# Fitting an antibody to a helix-turn-helix protein

How does an antibody grip a surface where greasy side chains, small polar ones and charges lie side by side? It has to cover the nonpolar patches while leaving the polar groups with partners or water. Here the target is a helix-turn-helix domain-containing protein from Burkholderiaceae, and the binder is an antibody Fv. Every structure and outcome below is a computed prediction, untested by experiment.

Target: MDTNVFYRGLGSSVRRAREASRLTQEELAAAIGISRTSLTNMELGRQRVLVDQLAGIASTLKVSIESLIPEVQSSDGPDATDDFASMPAVSQFIRTMQTHDKSST

Starting design: VH: EVQLVESGGGLIQPGGSLRLSCAASGFTFSSYSMSWVRQAPGKGLEWVSVIDSIGLINYADSVKGRFTISRDNSKNTLYLQMSSLRAEDTAVYYCARNSRSSFAYWGQGTMVTVSS VL: DIQMTQSPFTLSASVGDRVTITCRASQSIGSKLNWYQQKPGKAPKLLIYAASKLQSGVPSRFSGSESGTDFTLTISSLQPEDFATYYCQQGNLYPYTFGQGTKVEIK

Here is the predicted structure of the unmutated complex.
């Protein structure tokens, strides 16, 4: 999946979850310790999300962290698509974000 | 083959404590969110708690402060520590592996009866 | 919390009937609606996820649809093994919540 498509998908999921929780961008941003502008850019896919930010978002909005990660189709035979959230790829993505987060400090 | 086997159920008096275990096999346990779902006799399903692959936890309001979910990835085991048990906690407790927001794999359940 | 109101509570039907079960969410949940089948003494079995996607190994006579906050499970031609209790479940927000169940009984 193209990196830009991925972060637009993640940002869209965050926006939907925030609206479902009836929080403003300012309220969510305050809860996770970032500016409203940063949250707006995350929701639009213009800004990458750090692993601790993603965890804070999931906790604040009371959603699964997996539900925020864009869906990826398996290439295995007839049909692992119905079990996507349980695939090791989600855990590999989380670990990749953790490595990126550490290297950016 | 994914298998989930619950144990630790039994009869306990109100105010008591009980620890449930769920032994998992057939998949990479550490990669998946895991939930407890319960069902009172003759009643519907109630989600109880979840712990995800990075350790984030959520509870149903009815059990917050009384139940603690945990996992030991080295033993492929999910736990539910229940304390301050009430009659309304009487149920079959199922271990389930999350598939995003759904539950594709379930154990057989273990019965917890809270009775004076 | 998101309440899921399921109807009917009990449904009597004959083999071969088209069966429709509905579930209404108290607020928008997108497509994060799942359907389960449960037989007495057994754990629930996932049938439909994401409102309309068929779980692997589930017969194609089962289908799901959505319109706004209303969700429908349809069994196009009821078979003897389909007499069971059916539950909907929302997965949009914690706490995840289930409908009260629909028992499908032989007429």

Numbering is sequential along each chain. Binder residues are marked heavy or light, and each variant is built on and compared with the best design so far.

## 1. Light Y96F

Q: Light Y96, in CDR-L3, grazes target S64. What happens without its hydroxyl?

A: The modelled interaction gets weaker, and the swap is dropped. No reliable binding pose emerges, which so faint a contact does not explain.

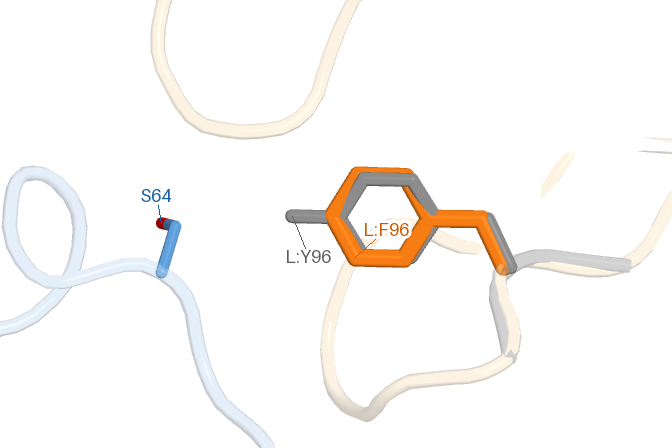
Light Y96F near target S64, overlaid on the earlier pose, with the old side chain gray, the new one orange and target residues blue. In every panel, a dashed line is a polar contact in that particular model; the discussion ignores those that don't recur across predictions.

## 2. Heavy L56Y

Q: Heavy L56, in CDR-H2, rests against target A55. How does tyrosine do there?

A: It is expected to hurt, so leucine stays. The placement becomes uncertain, perhaps because a long, rigid ring fits poorly against this helix.

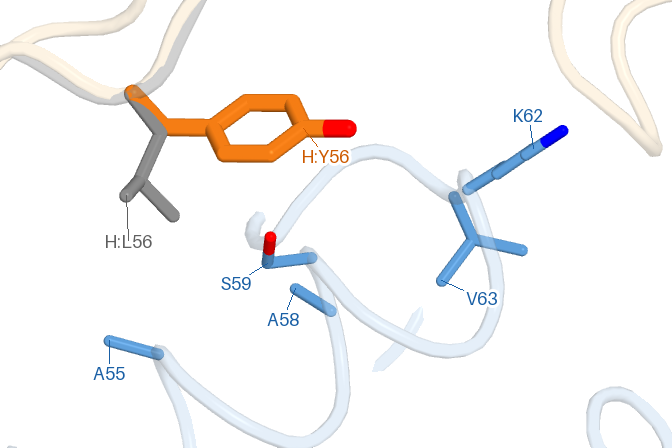
Heavy L56Y overlaid on the earlier pose, with target A55, S59 and V63.

## 3. Heavy S53D/I54F and light Y96M

Q: Heavy S53 brushes target E66 and S91, heavy I54 lies against target I65 and I94, and light Y96 grazes target S64. What if all three change?

A: Predicted binding weakens, and the set is discarded. No dependable pose is found. Aspartate might repel target E66, but any of the swaps could be responsible.

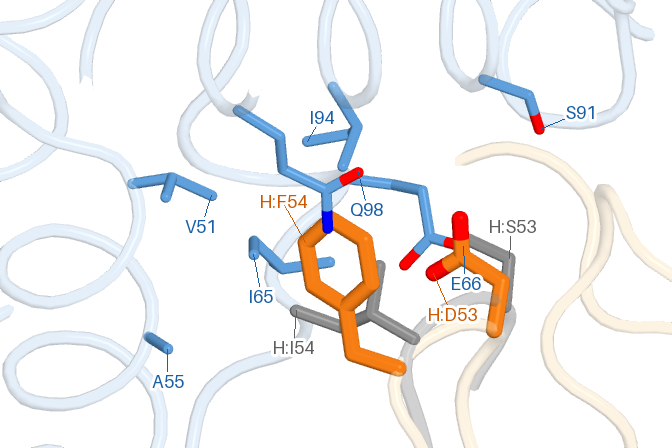
Heavy S53D/I54F overlaid on the earlier pose, with target I65, E66, S91 and I94.

## 4. Heavy I54Y

Q: What does tyrosine do in place of heavy I54, which contacts target I65 and I94?

A: The modelled interaction weakens, and isoleucine remains. The pose is again unresolved. Both aromatic replacements appear in weaker predictions, suggesting that this nonpolar patch prefers a compact, branched partner.

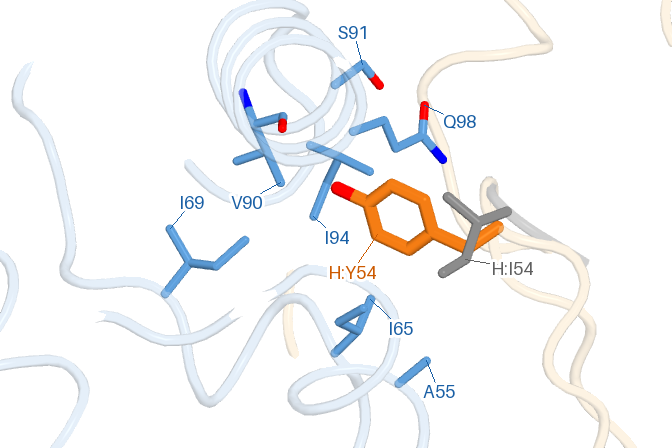
Heavy I54Y overlaid on the earlier pose, with target A55, I65 and I94.

## 5. Heavy D52E and light L93F

Q: Heavy D52 sits near the like charge of target E66, while light L93 skims target A20, S21 and L61 through V63. What follows from enlarging both?

A: The modelled interaction gets stronger, and both swaps carry forward. Heavy E52 lies against target S64 and hydrogen-bonds to the backbone of target I65, while light F93 covers target A20, S21 and V63. The pose shifts: heavy L56 gains target I65, heavy I54 loses target I94, and heavy R100 gives up backbone bonds to target E66 and P70. Reduced repulsion and fuller packing may both contribute.

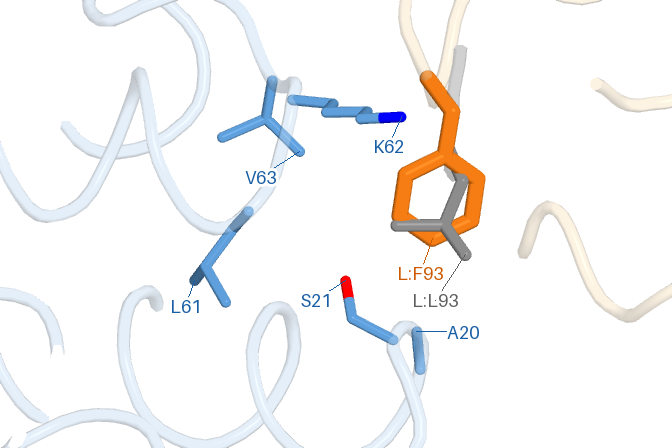
Light L93F with target A20, S21, K62 and V63.

## 6. Heavy E52W and light Y49I/Y94D

Q: Heavy E52 contacts target S64 and I65, and framework residue light Y49 meets target T81. Light Y94 lies along target V63 and S64, bonding backbone to backbone with target K62. How does replacing all three turn out?

A: It is expected to hurt badly, and nothing is kept. The binder has no credible pose. Several contacts are disturbed at once, so the cause cannot be singled out.

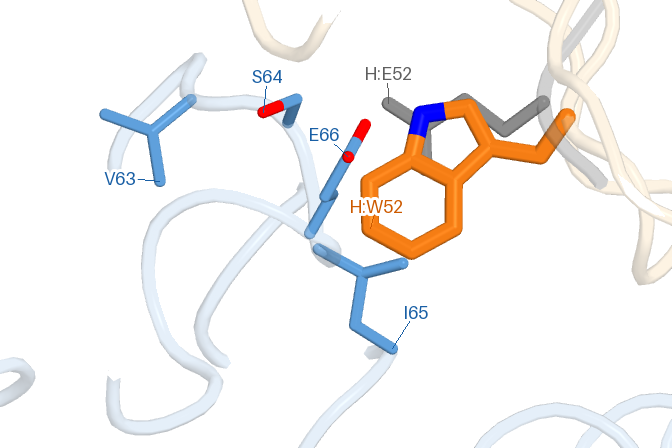
Heavy E52W overlaid on the earlier pose, with target S64, I65 and E66.

## 7. Light K32Y

Q: Light K32, in CDR-L1, only just reaches target S67. What does a ring do here?

A: Predicted binding gets weaker, so lysine stays. Tyrosine makes the same marginal contact, and heavy R100 regains its bond to the target E66 backbone. These contacts leave the decline unexplained.

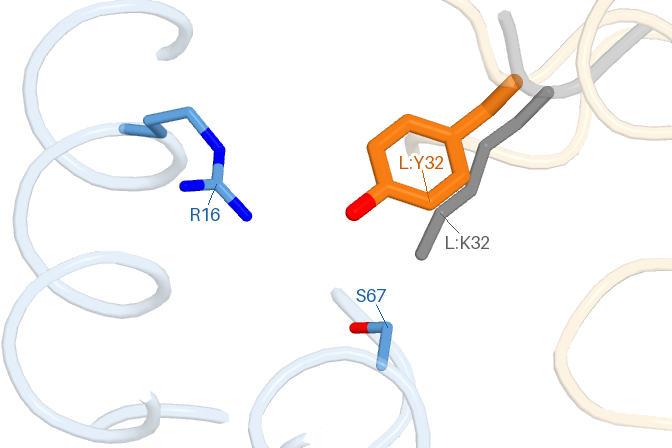
Light K32Y with target R16 and S67.

## 8. Heavy Y105L

Q: Heavy Y105, in CDR-H3, brushes target D82. What changes with leucine?

A: The modelled interaction is essentially unchanged, and the swap is not adopted. Leucine makes no lasting target contact, so the original touch probably contributes little.

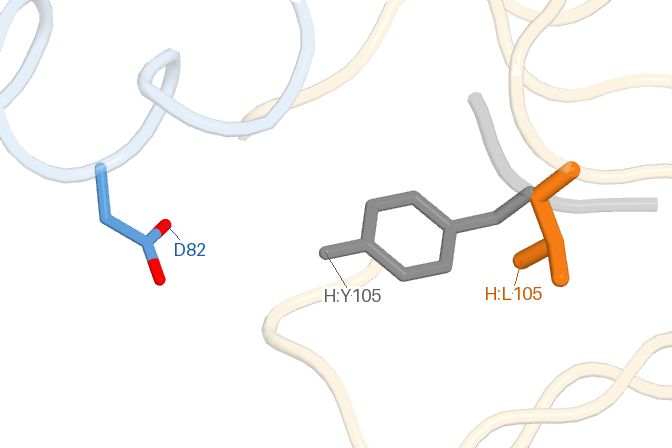
Heavy Y105L with target D82.

## 9. Heavy N98L and light N92L/Y96W

Q: Heavy N98 has no stable target contact, light N92 skims target K62 and V63, and light Y96 grazes target S64. What comes of making all three more hydrophobic?

A: The combination is expected to help and becomes the best design so far. Light L92 now packs against target V63, a natural pairing of nonpolar side chains. Heavy L98 still has no steady contact, and light W96 only grazes target S64. Elsewhere, heavy R100 bonds to the target E66 backbone and light Q55 to target T81. The leucine–valine contact is a plausible contributor, though this variant cannot apportion credit.

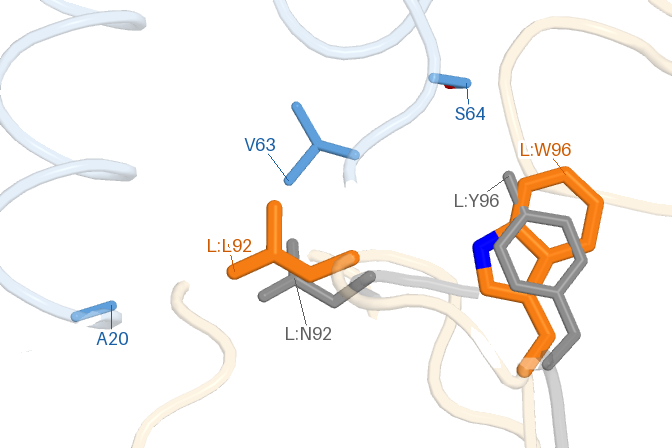
Light N92L/Y96W with target A20, V63 and S64.

## 10. Heavy S33R and light Y94D

Q: Heavy S33 is in faint contact with target E66, and light Y94 lies along target K62 through S64. What if both become charged?

A: The modelled interaction gets much weaker, and both swaps are dropped. No trustworthy pose appears, despite the opposite charges available on target E66 and K62. Light Y94D is shared with variant 6, which casts suspicion on it without isolating it.

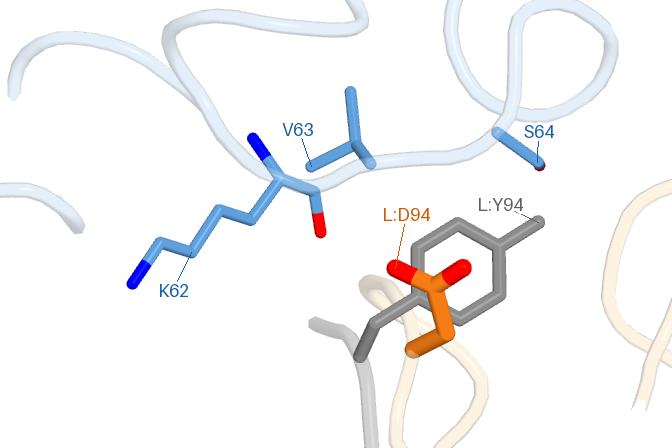
Light Y94D overlaid on the earlier pose, with target K62, V63 and S64.

## 11. Heavy Y32F/R100K and light S28K

Q: Heavy Y32 rests on target A85, and light S28 brushes target A20. Heavy R100 bonds to the backbone of target E66 and I69, lies against target E71 and F84, and forms a salt bridge with that glutamate. How do these swaps fare?

A: Predicted binding holds about level, and none is retained. In a shifted pose, heavy F32 meets target P88, heavy K100 keeps just a backbone-mediated bond to target E66, and light K28 stays peripheral. Heavy-chain contacts with target M97 and Q98 disappear. Gains and losses may cancel.

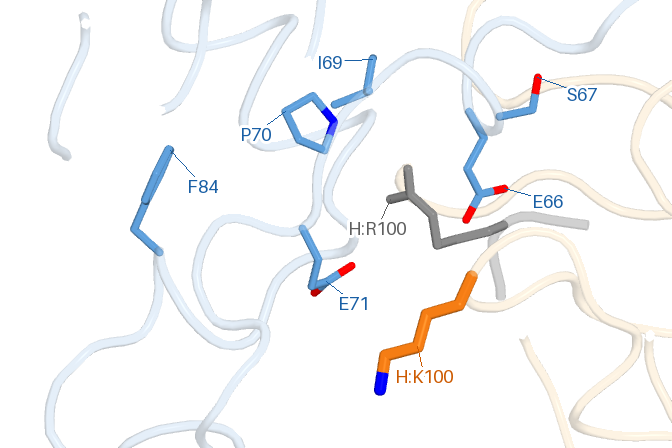
Heavy R100K with target E66, I69, E71 and F84.

## 12. Heavy S101T

Q: Heavy S101, in CDR-H3, has no consistent target contact. What does an added methyl group do?

A: The modelled interaction strengthens, and threonine is carried forward. It nestles against target S67, apparently filling space that serine leaves open. The pose also shifts, bringing heavy S31 and Y32 onto target P88 and heavy R100 onto target A89, while contacts with target A85 and Q98 are lost. The benefit may partly reflect this repositioning.

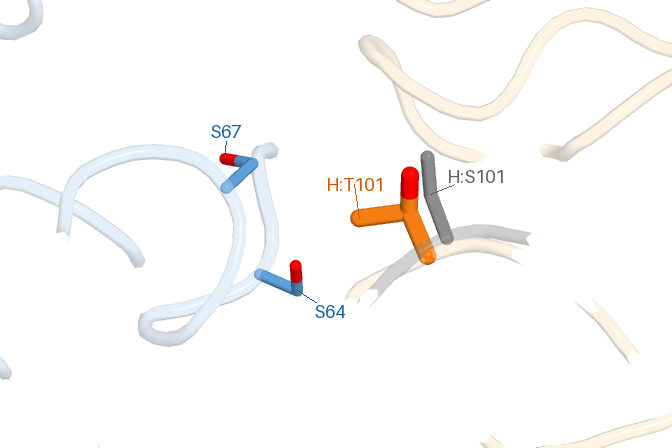
Heavy S101T with target S64 and S67.

## 13. Light Y94N

Q: Light Y94 covers target K62 through S64 and shares a backbone hydrogen bond with the lysine. How does asparagine compare?

A: This swap is expected to hurt greatly, and tyrosine stays. The pose cannot be pinned down. Since any ordinary backbone could offer that hydrogen bond, the ring's broad contact is probably what is missed.

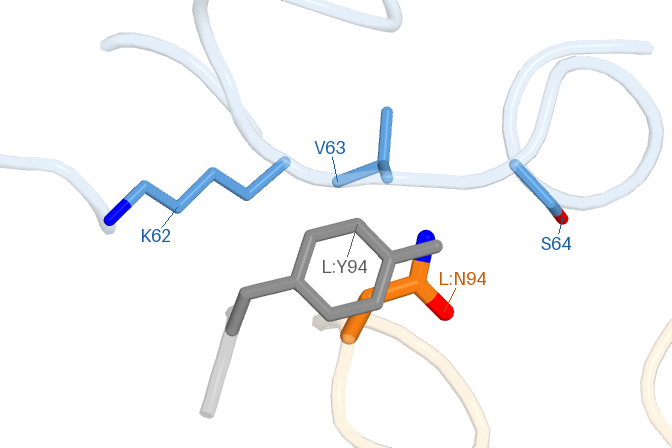
Light Y94N with target K62, V63 and S64.

## 14. Heavy S31P and light Y94W

Q: Heavy S31 sits against target P88, and light Y94 against target K62 through S64. What happens with proline and tryptophan?

A: Predicted binding weakens, and the pair is set aside. Light W94 preserves tyrosine's contacts and adds a bond to the target V63 backbone, but heavy P31 makes only glancing contacts. The shifted pose loses packing on target P88 and A89 and puts heavy E52 near the like charge of target E66. Proline may be the cause, but neither swap is tested alone.

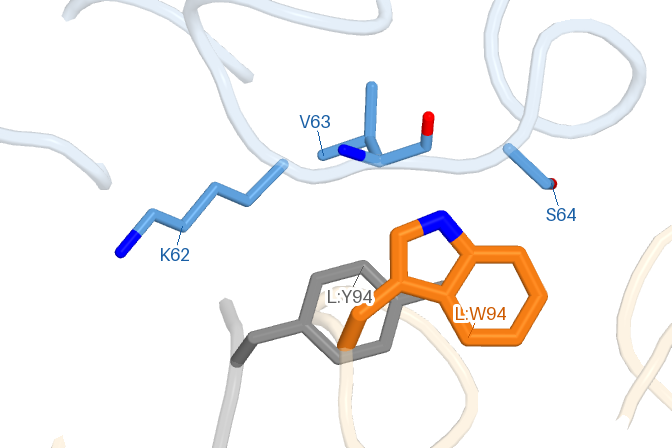
Light Y94W with target K62, V63 and S64.

## 15. Heavy Y32W and light S28T/Y94N

Q: Heavy Y32 contacts target P88, light S28 brushes target A20, and light Y94 spans target K62 through S64. What is their combined replacement worth?

A: The modelled interaction is far weaker, so none is kept. Heavy W32 reaches target M87 as well as P88, and light T28 loses touch. Light N94 retains the backbone bond but none of the packing. Together with variant 13, this suggests that the bond alone is insufficient.

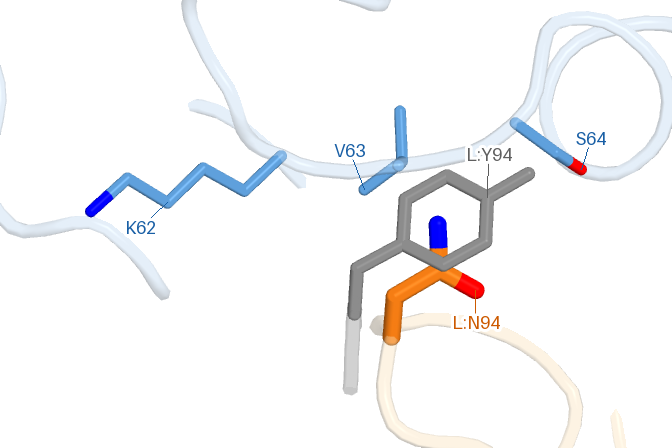
Light Y94N with target K62, V63 and S64.

## 16. Heavy R100L

Q: Heavy R100 bonds to the backbone of target I69 and P70 and lies against target E71 and A89. How does leucine perform?

A: It is expected to hurt, and arginine remains. Leucine merely brushes target E66 and E71. This acidic loop probably prefers a long, positive hydrogen-bond donor, consistent with lysine being tolerated in variant 11.

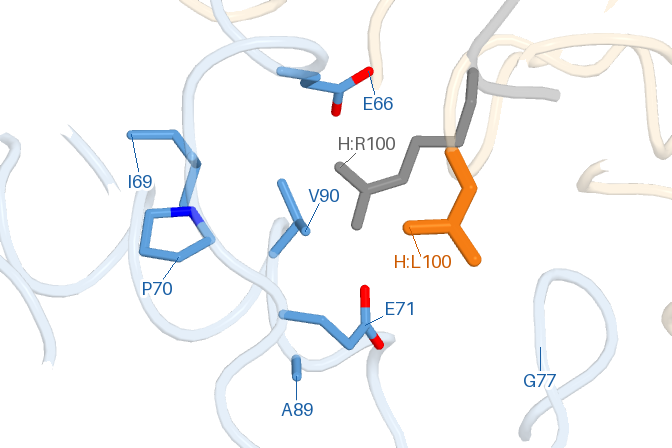
Heavy R100L with target E66, I69, P70, E71 and A89.

## 17. Light L92F

Q: Light L92 packs against target V63. What does phenylalanine do in its place?

A: The modelled interaction weakens sharply, and the swap is rejected. The ring contacts target A17 and S67 instead of the valine, suggesting that it does not fit where leucine sits.

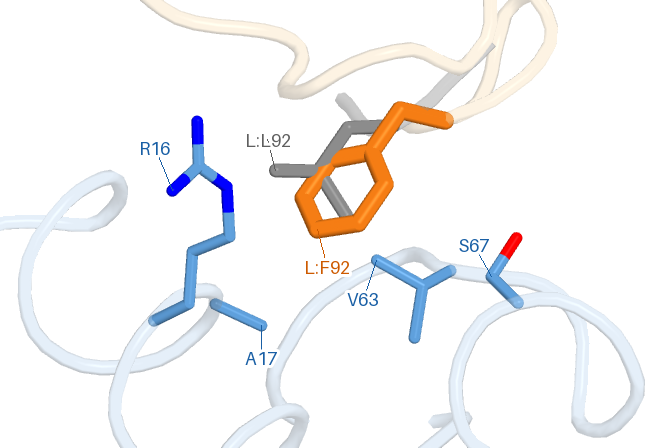
Light L92F with target A17, V63 and S67.

## 18. Light L92N

Q: What if light L92, on target V63, returns to the original asparagine?

A: Predicted binding gets much weaker, so leucine stays. Asparagine only skims target K62 and V63, and the pose shifts, trading heavy-chain packing on target P88 and A89 for hydrogen bonds to target D83 and Q98. With variant 17, this implies that both shape and nonpolar character matter here.

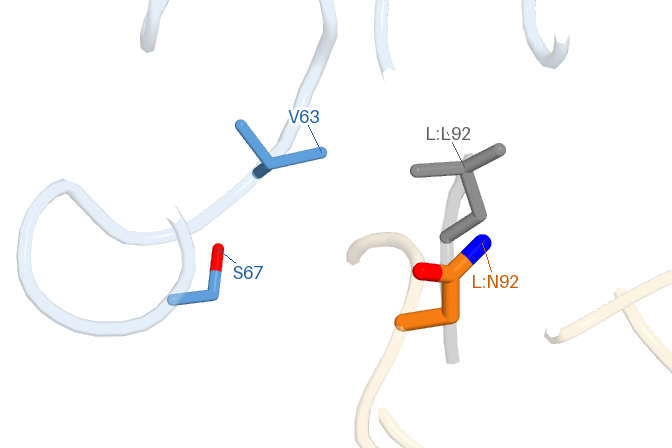
Light L92N with target V63 and S67.

## What this target wants

The best design overall is variant 12, carrying heavy D52E/N98L/S101T and light N92L/L93F/Y96W. Its interface is modelled with confidence, and its predicted binding is far stronger than the starting design's.

Final design: VH: EVQLVESGGGLIQPGGSLRLSCAASGFTFSSYSMSWVRQAPGKGLEWVSVIESIGLINYADSVKGRFTISRDNSKNTLYLQMSSLRAEDTAVYYCARLSRTSFAYWGQGTMVTVSS VL: DIQMTQSPFTLSASVGDRVTITCRASQSIGSKLNWYQQKPGKAPKLLIYAASKLQSGVPSRFSGSESGTDFTLTISSLQPEDFATYYCQQGLFYPWTFGQGTKVEIK

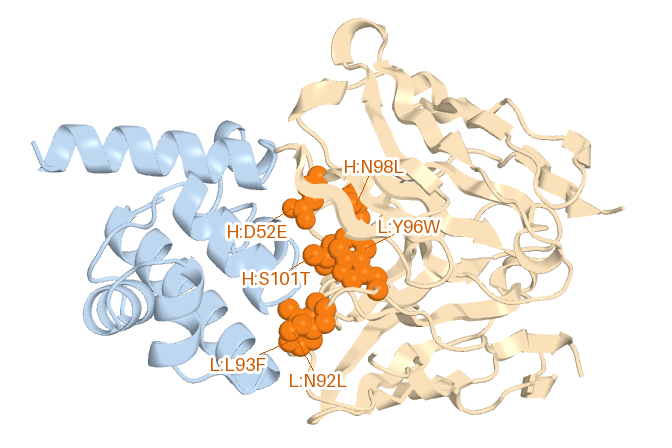
The whole final complex, with the target pale blue, the binder pale orange and side chains that differ from the start as orange spheres.

The predictions favor close coverage of target K62 through S64 by CDR-L3: leucine at light 92 against target V63, and an aromatic ring at light 94 alongside its backbone bond. Phenylalanine at light 93 extends that cover to target A20 and S21, though it is never tested alone.

On the heavy chain, they favor branched nonpolar residues at 54 and 56 against target I65, threonine at 101 against target S67, and a long, positive side chain at 100 for the loop around target E71. Heavy E52, also untested alone, bonds to the target I65 backbone. Heavy S31 and Y32 on target P88, light K32 on target S67 and a salt bridge from light K53 to target E71 complete the interface.

The predictions argue against small polar residues at light 94, asparagine or phenylalanine at light 92, tyrosine at heavy 54, heavy 56 or light 32, phenylalanine at light 96, and leucine at heavy 100.